Biochemist: The target is N-(5'-phosphoribosyl)anthranilate isomerase from Streptococcus gordonii.

Target sequence: MTKVKICGLSTASAVETACQAGADYIGFVFAESRRRVSLEQAQKLAALVPSTVRKVGVFVSPSLAELQEAISVANLDLVQIHGDFDEELLTQIDRPVIQAYQVKGALKDVSQQADYLLFDAPLAGSGRTFDWQAFDKSQIHQPFFIAGGLNAGNVREAIQHFAPYAVDVSSGVETDAQKDLEKIKEFIERVKDGI

The starting design is a 73-residue minibinder: QSPIDRRAVEELLWVMRFDGLDPEEFEEFAERMLASFLEARRAAGDSGGDESDEERFERLRRQALEEYEEEQQ

Folding the sequences together gives this model.
Amino acid sequence: MTKVKICGLSTASAVETACQAGADYIGFVFAESRRRVSLEQAQKLAALVPSTVRKVGVFVSPSLAELQEAISVANLDLVQIHGDFDEELLTQIDRPVIQAYQVKGALKDVSQQADYLLFDAPLAGSGRTFDWQAFDKSQIHQPFFIAGGLNAGNVREAIQHFAPYAVDVSSGVETDAQKDLEKIKEFIERVKDGI
Amino acid sequence: QSPIDRRAVEELLWVMRFDGLDPEEFEEFAERMLASFLEARRAAGDSGGDESDEERFERLRRQALEEYEEEQQ
Repeated sequence: MTKVKICGLSTASAVETACQAGADYIGFVFAESRRRVSLEQAQKLAALVPSTVRKVGVFVSPSLAELQEAISVANLDLVQIHGDFDEELLTQIDRPVIQAYQVKGALKDVSQQADYLLFDAPLAGSGRTFDWQAFDKSQIHQPFFIAGGLNAGNVREAIQHFAPYAVDVSSGVETDAQKDLEKIKEFIERVKDGI
Repeated sequence: QSPIDRRAVEELLWVMRFDGLDPEEFEEFAERMLASFLEARRAAGDSGGDESDEERFERLRRQALEEYEEEQQ
């Protein structure tokens, strides 16, 4: 069954709602963003997360030292890396790694050492130029996440098209740039109820 | 391009992709990123030569915007 990740959580109520609704992964953003949390905030939020839910830290072009500190302080289960990171350093990270890519066409030079890949693909019908049909998953040998503009209205189509290991959502479960607890429940329900 | 400069560009791109900010909201984030950029250069002991750190950050903002616009094509 497709796994579900709720990303950009910064409040206790959103964390508890996502976990109780059946999220498999939750994300804390340490990069600059309206969704950013400090290490201290993430540590407090992480204490609310049951052992059945994986805690993912999200970073942009981090140093190894930044990753190691955040893993320790916030008790992270995984790290998700955007931007630049030295492929040879992945083996020194003491947690599974999600390596993220912005999809712009043919996949090229994807990490062979990351435990998971994440592809930020524009949603269908968004008016973006990216063609989902051009996405060739035959070049992918690791489990992968599909992200980028997902919501309860389009997540089933994305699952059917990509057959991903997991789907990832952030803004698609927000109202007025804040996590919307009913949208979180609806999104997870839409993924988990299957077809 | 130095690691500090590349990280600044990558963070600016990330905010443009994920936060969906209007121009005024983006300006607020850019000001915080400038502060972080200045701190990182200070901690690394970088000398800016003839270019101020503020001028350098503004150049990096233009670079990020150009890269983002190319992504939209």

How does it sit?

Structural biologist: All the structures and outcomes here are computed predictions, plausible but untested by experiment. Helix 1 makes most of the contacts. The binder's W14 lies against target V29, A31, S33, V60 and H82, while its D19 grips the target loop from S33 to R35. Salt bridges link binder R6, R7, E25 and E71 to target D84, E66, R34 and K104, respectively. This is our template until a better design replaces it.

Biochemist: What happens to binding with W to K at position 14?

Structural biologist: Predicted binding falls sharply. A flexible, charged chain replaces the ring covering target V29, A31 and V60, and no reliable pose emerges. Burying a charge on that nonpolar patch is probably costly.

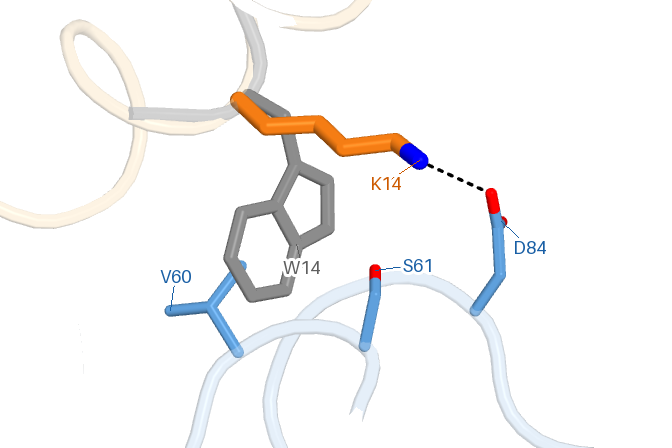
W to K at position 14 near target V60, S61 and D84, with the old binder overlaid on the new pose, the old side chain gray, the new orange and target residues blue. Throughout, dashed lines are the polar contacts of just the one model drawn; the text counts only contacts that most of the models share.

Biochemist: Do R to L at position 7, E to Y at 10 and E to N at 71 improve binding?

Structural biologist: No, it is predicted to be far worse. The binder finds no convincing placement. It gives up the charges that pair with target E66 and K104 and adds bulk beside target G83, but this design cannot separate those effects.

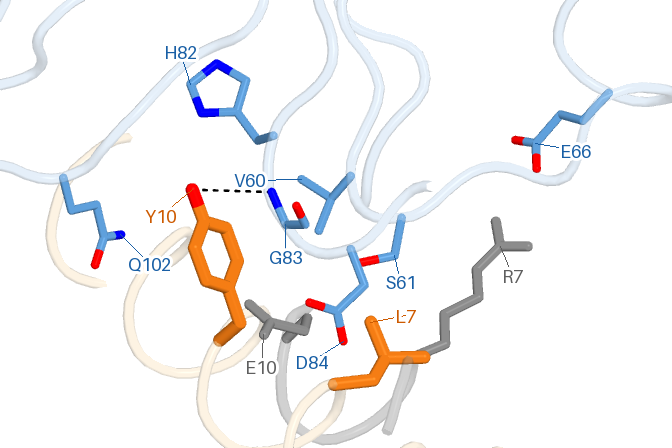
E to Y at position 10 and R to L at 7, near target S61, E66, G83 and D84.

Biochemist: Does Q to L at position 72 help or hurt?

Structural biologist: Neither, in the prediction. This helix 3 glutamine only grazes target R128, whereas leucine rests against both R128 and L123. Binder F18 and D19 each lose a hydrogen bond, however, which may offset the gains.

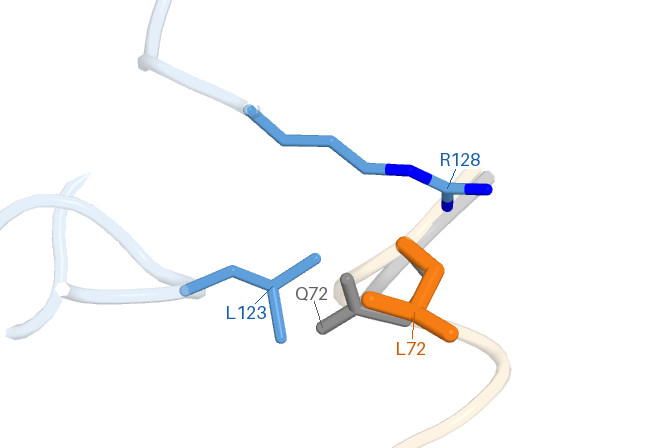
Q to L at position 72, with target L123 and R128.

Biochemist: Is the design with only R to L at position 7 worse than the template?

Structural biologist: Yes, it is modelled as worse. Arginine leans on target S61 and pairs with E66. With leucine the binder adopts a different pose, where this residue just brushes target D94, so arginine may help position helix 1.

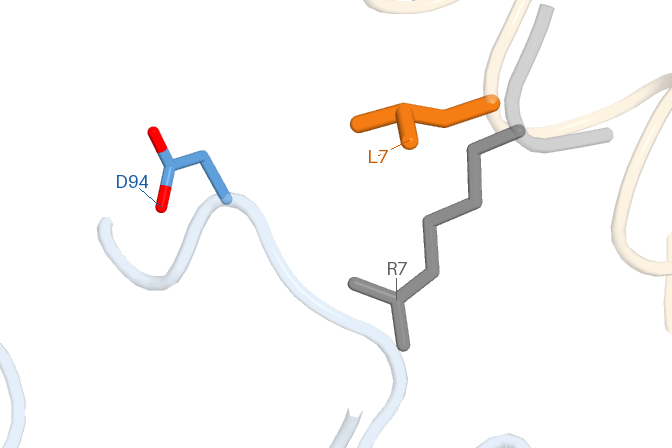
R to L at position 7 near target D94, with the old binder overlaid on the new pose.

Biochemist: Is binding impaired by G to T at position 20?

Structural biologist: No, it is expected to be preserved. This loop residue after helix 1 goes from skimming target R34 to hydrogen bonding with it through the binder's backbone. Neighbouring binder D19 loses its hold on target S33, suggesting an even trade.

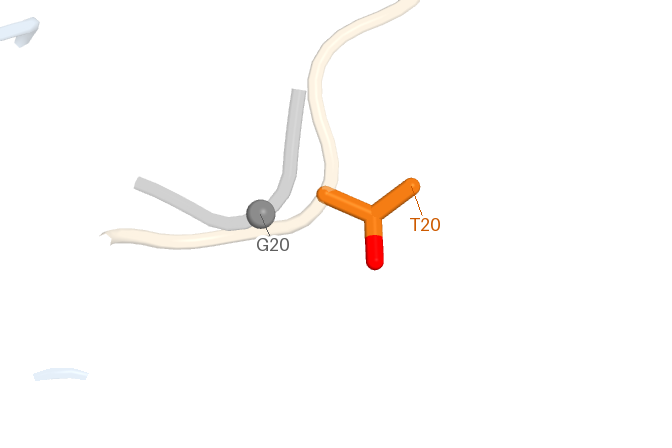
G to T at position 20, with no target residue near enough to draw.

Biochemist: What is your verdict on R to Y at position 17, M to N at 33 and E to Y at 71?

Structural biologist: A large predicted hindrance. The original residues touch target Q102, E32 and K104, respectively, and with all three replaced there is no dependable pose. No single mutation can take the blame.

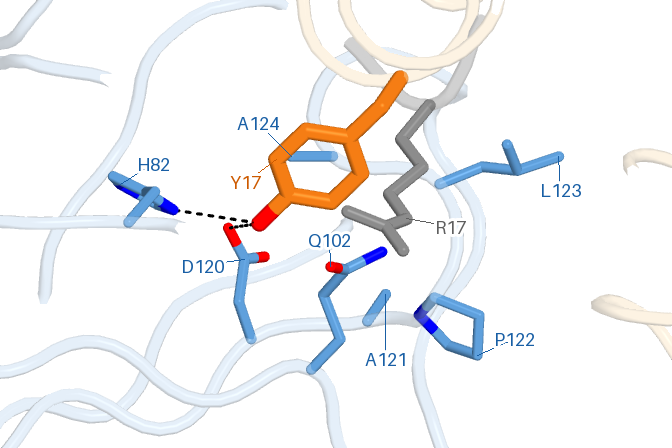
R to Y at position 17, near target H82, Q102 and D120 to A124.

Biochemist: What does E to Q at position 11 do to binding?

Structural biologist: Computed binding stays put. Both side chains lie against target V60, so the negative charge seems unnecessary here on helix 1. Binder R7 also swaps its salt bridge from target E66 to D84.

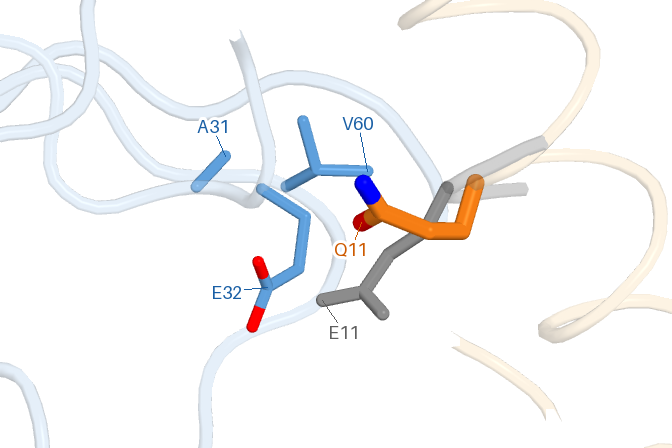
E to Q at position 11, with target A31, E32 and V60.

Biochemist: Does R to Y at position 7 make it bind better?

Structural biologist: No, it is predicted to bind far worse. Tyrosine cannot reproduce the salt bridge to target E66, and the binder's placement becomes uncertain. A bulky ring probably suits this polar spot poorly.

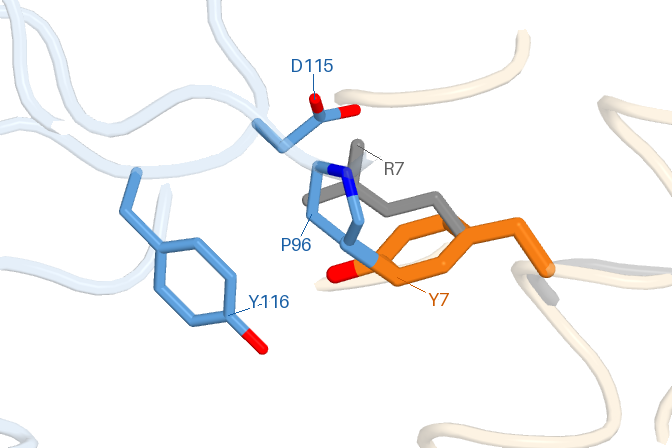
R to Y at position 7 near target P96, D115 and Y116, with the old binder overlaid on the new pose.

Biochemist: Does E to R at position 11 help or hurt?

Structural biologist: Neither, as modelled. Arginine keeps the contact with target V60 and adds hydrogen bonds to the target backbone at V60 and S61. Even reversing the charge appears tolerable, though the extra bonds bring no net benefit.

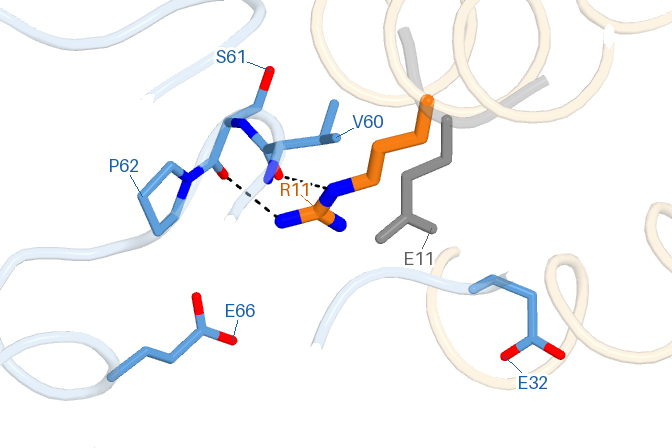
E to R at position 11, near target E32, V60, S61 and E66.

Biochemist: Is E to D at position 71 worse than the template?

Structural biologist: Yes, predicted binding is worse. The shorter acid on helix 3 still touches target K104 and keeps the salt bridge. Elsewhere, binder E25 releases target R34 while other contacts form, so the contacts offer no clear explanation.

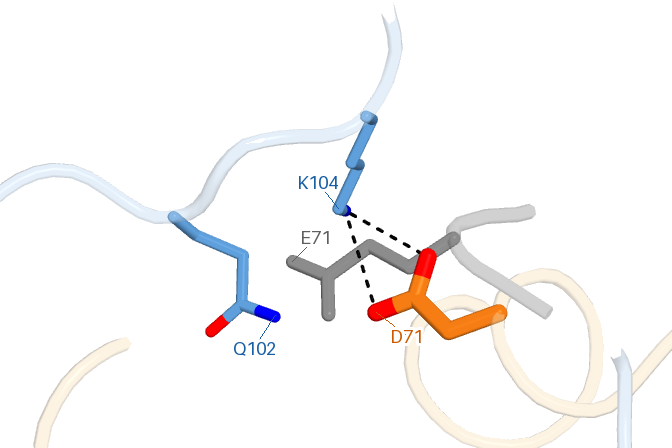
E to D at position 71, with target Q102 and K104.

Biochemist: Is binding impaired by R to S at position 7, E to V at 71 and Q to S at 72?

Structural biologist: Probably, though the prediction leaves some doubt. Valine sits against target K104 and T129, and both serines hardly reach the target. Losing the salt bridges to target E66 and K104 could be responsible, but the effects are entangled.

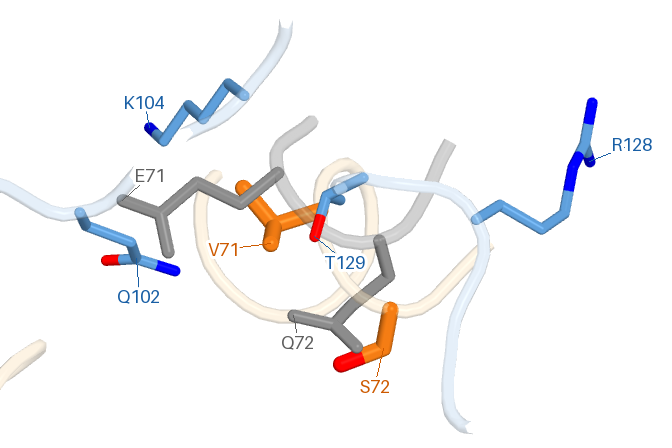
E to V at position 71 and Q to S at 72, near target K104, R128 and T129.

Biochemist: Is E to Q at position 25 a help, a hindrance or neither?

Structural biologist: Neither, really, by the prediction. This helix 2 residue loses its salt bridge to target R34 and makes no lasting contact in its place, so that pairing looks dispensable.

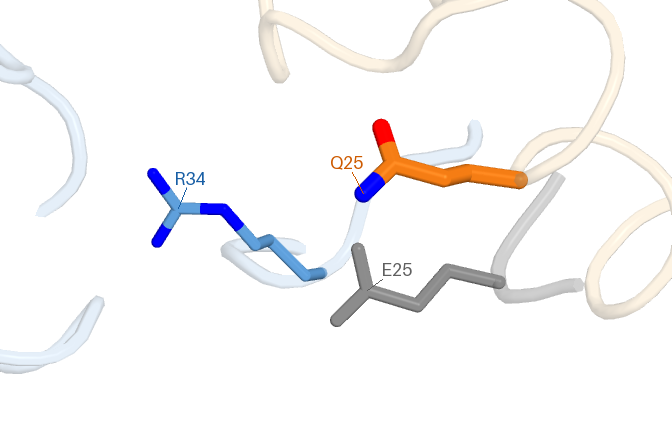
E to Q at position 25, with target R34.

Biochemist: What happens with F to A at position 29?

Structural biologist: Predicted binding increases, and this becomes the template. Phenylalanine on helix 2 presses against target S33 and R34, while alanine merely brushes target E32. Binder E25 also loses its salt bridge. Lost contacts alone don't explain a gain, but less bulk may let the binder settle more comfortably against that loop.

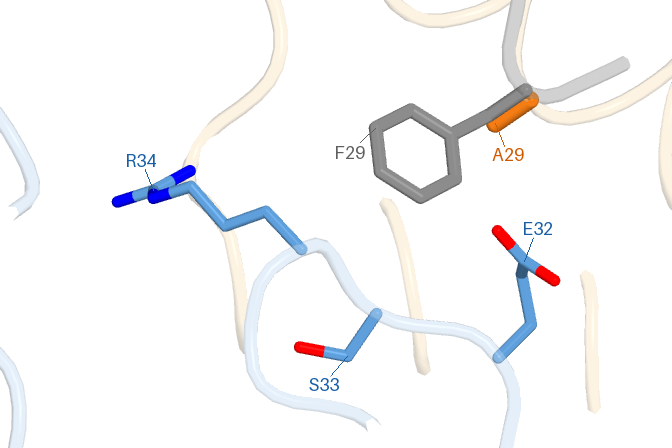
F to A at position 29, with target E32, S33 and R34.

Biochemist: On that template, does R to A at position 7 improve binding?

Structural biologist: No, it is computed to bind worse. Alanine scarcely reaches target S61 and cannot pair with E66. Since a small replacement also hurts, arginine's own interactions seem to matter in this template.

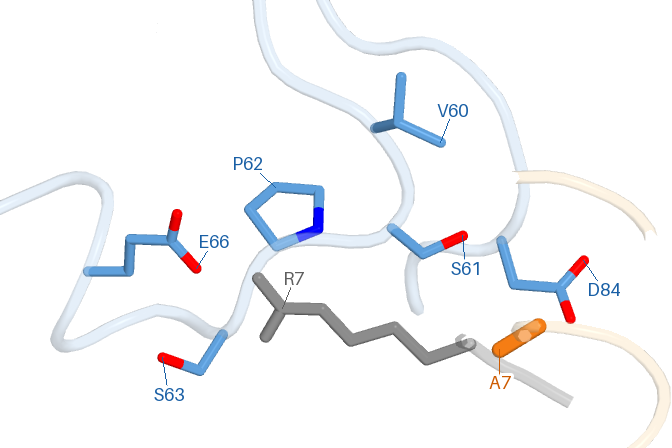
R to A at position 7, near target S61, E66 and D84.

Biochemist: Does F to Q at position 18 help or hurt?

Structural biologist: It hurts predicted binding. In the template, this helix 1 ring nestles among target V29, S33, R35 and S170. Glutamine makes only glancing contact with target R35 and S171, and binder D19 lets go of target S33. The ring likely fills a space that the slimmer, polar chain cannot.

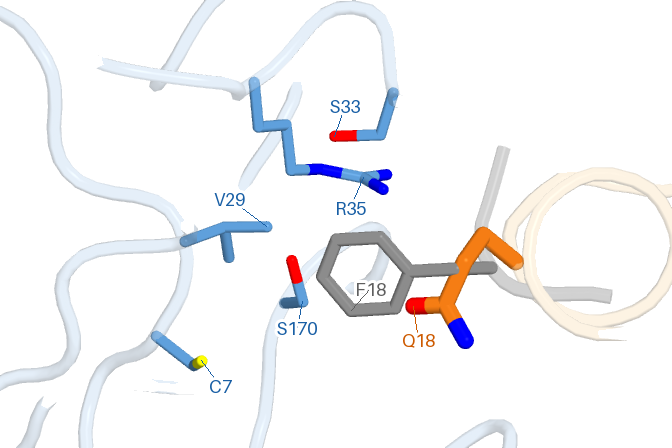
F to Q at position 18, with target C7, V29, S33, R35 and S170.

Biochemist: Is E to D at position 10 worse than the template?

Structural biologist: No, it is predicted to be slightly better, so D10 joins A29 in the template. Glutamate touches target G83, close to the like charge of D84. Aspartate instead rests on target S61 and hydrogen bonds to it. The shorter reach plausibly eases repulsion while finding a polar partner.

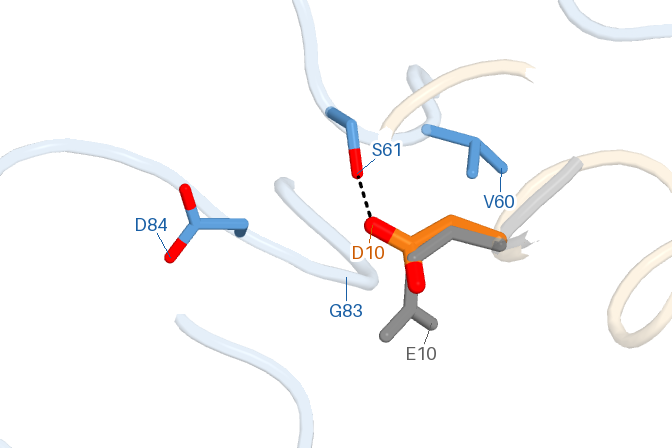
E to D at position 10, near target S61, G83 and D84.

Biochemist: Is binding impaired by W to F at position 14?

Structural biologist: No, modelled binding is preserved, and the template stays as it is. Phenylalanine loses tryptophan's hydrogen bond to the backbone of target E32, but keeps target A31, V58, V60 and H82 covered and adds V29. Given the lysine result, nonpolar coverage seems to be what counts.

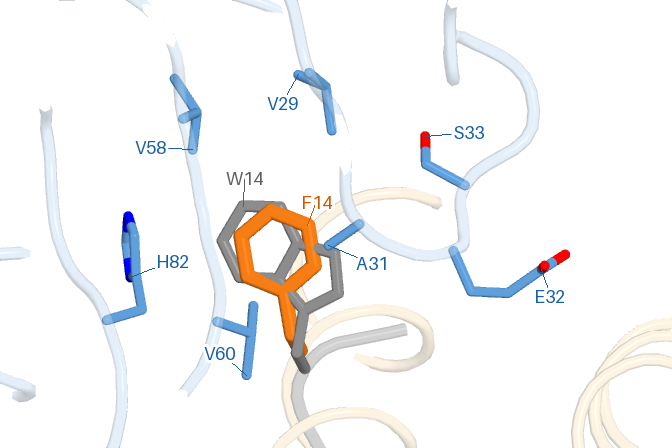
W to F at position 14, among target V29, A31, V58, V60 and H82.

Biochemist: What is your verdict on combining R to A at position 7, E to K at 11 and W to F at 14?

Structural biologist: A slight predicted help, and all three enter the template. Alanine gives up the salt bridge to target E66. Lysine keeps target V60 but loses glutamate's contacts with A31 and E32, and phenylalanine covers the nonpolar patch. The contacts don't explain the gain or single out a mutation. Alanine alone hurts an earlier template, so its cost may depend on its neighbours.

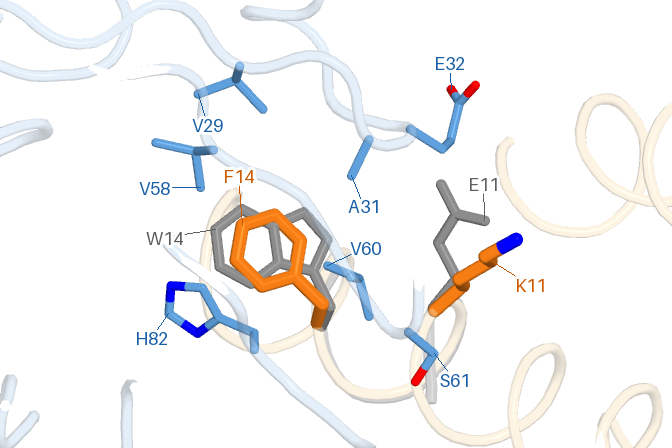
W to F at position 14 and E to K at 11, near target V29, A31, E32, V60 and H82.

Biochemist: What happens to binding with K to R at position 11?

Structural biologist: Expected binding stays put, so the template keeps lysine. Arginine retains the contact with target V60 and again hydrogen bonds to the backbone at V60 and S61. Binder F18 and D19 lose polar links to target R35, perhaps cancelling the benefit.

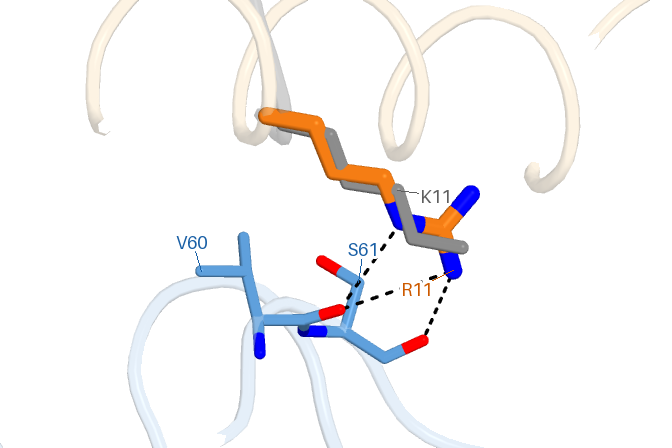
K to R at position 11, with target V60 and S61.

Biochemist: Which design is best overall?

Structural biologist: The one with R to A at position 7, E to D at 10, E to K at 11, W to F at 14 and F to A at 29. It has a confidently modelled interface and is predicted to bind far better than the start.

Its sequence is: QSPIDRAAVDKLLFVMRFDGLDPEEFEEAAERMLASFLEARRAAGDSGGDESDEERFERLRRQALEEYEEEQQ

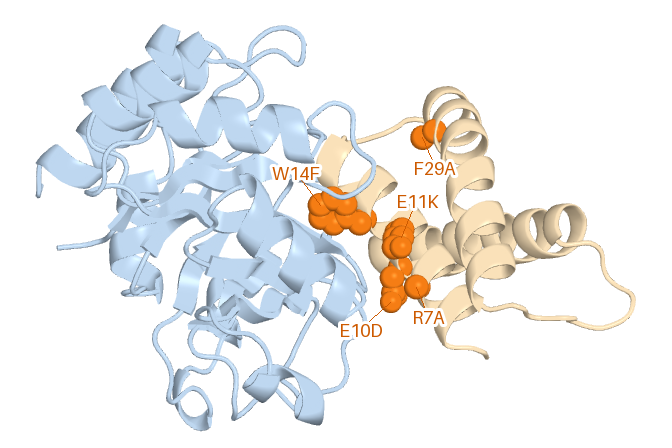
The whole final complex, with the target pale blue, the binder pale orange and side chains that differ from the start as orange spheres.

Biochemist: So what does this target want from a binder?

Structural biologist: The predictions favor two aromatic anchors on helix 1: phenylalanine or tryptophan at position 14 against target A31, V60 and H82, and phenylalanine at 18 against target V29, R35 and S170. Beside them, binder D19 holds target S33 to R35 through hydrogen bonds and salt bridges, although no mutation tests it.

They also favor a small alanine at position 29 and, slightly, aspartate at 10 to reach target S61. Position 11 accepts long polar side chains of either charge against target V60, and the salt bridge from position 25 appears optional.

They argue against lysine at 14, glutamine at 18 and shortening the glutamate at 71. Replacing binder R7 alone with leucine, tyrosine or alanine is also disfavored, and alanine there appears in an improved design only alongside D10, K11 and F14.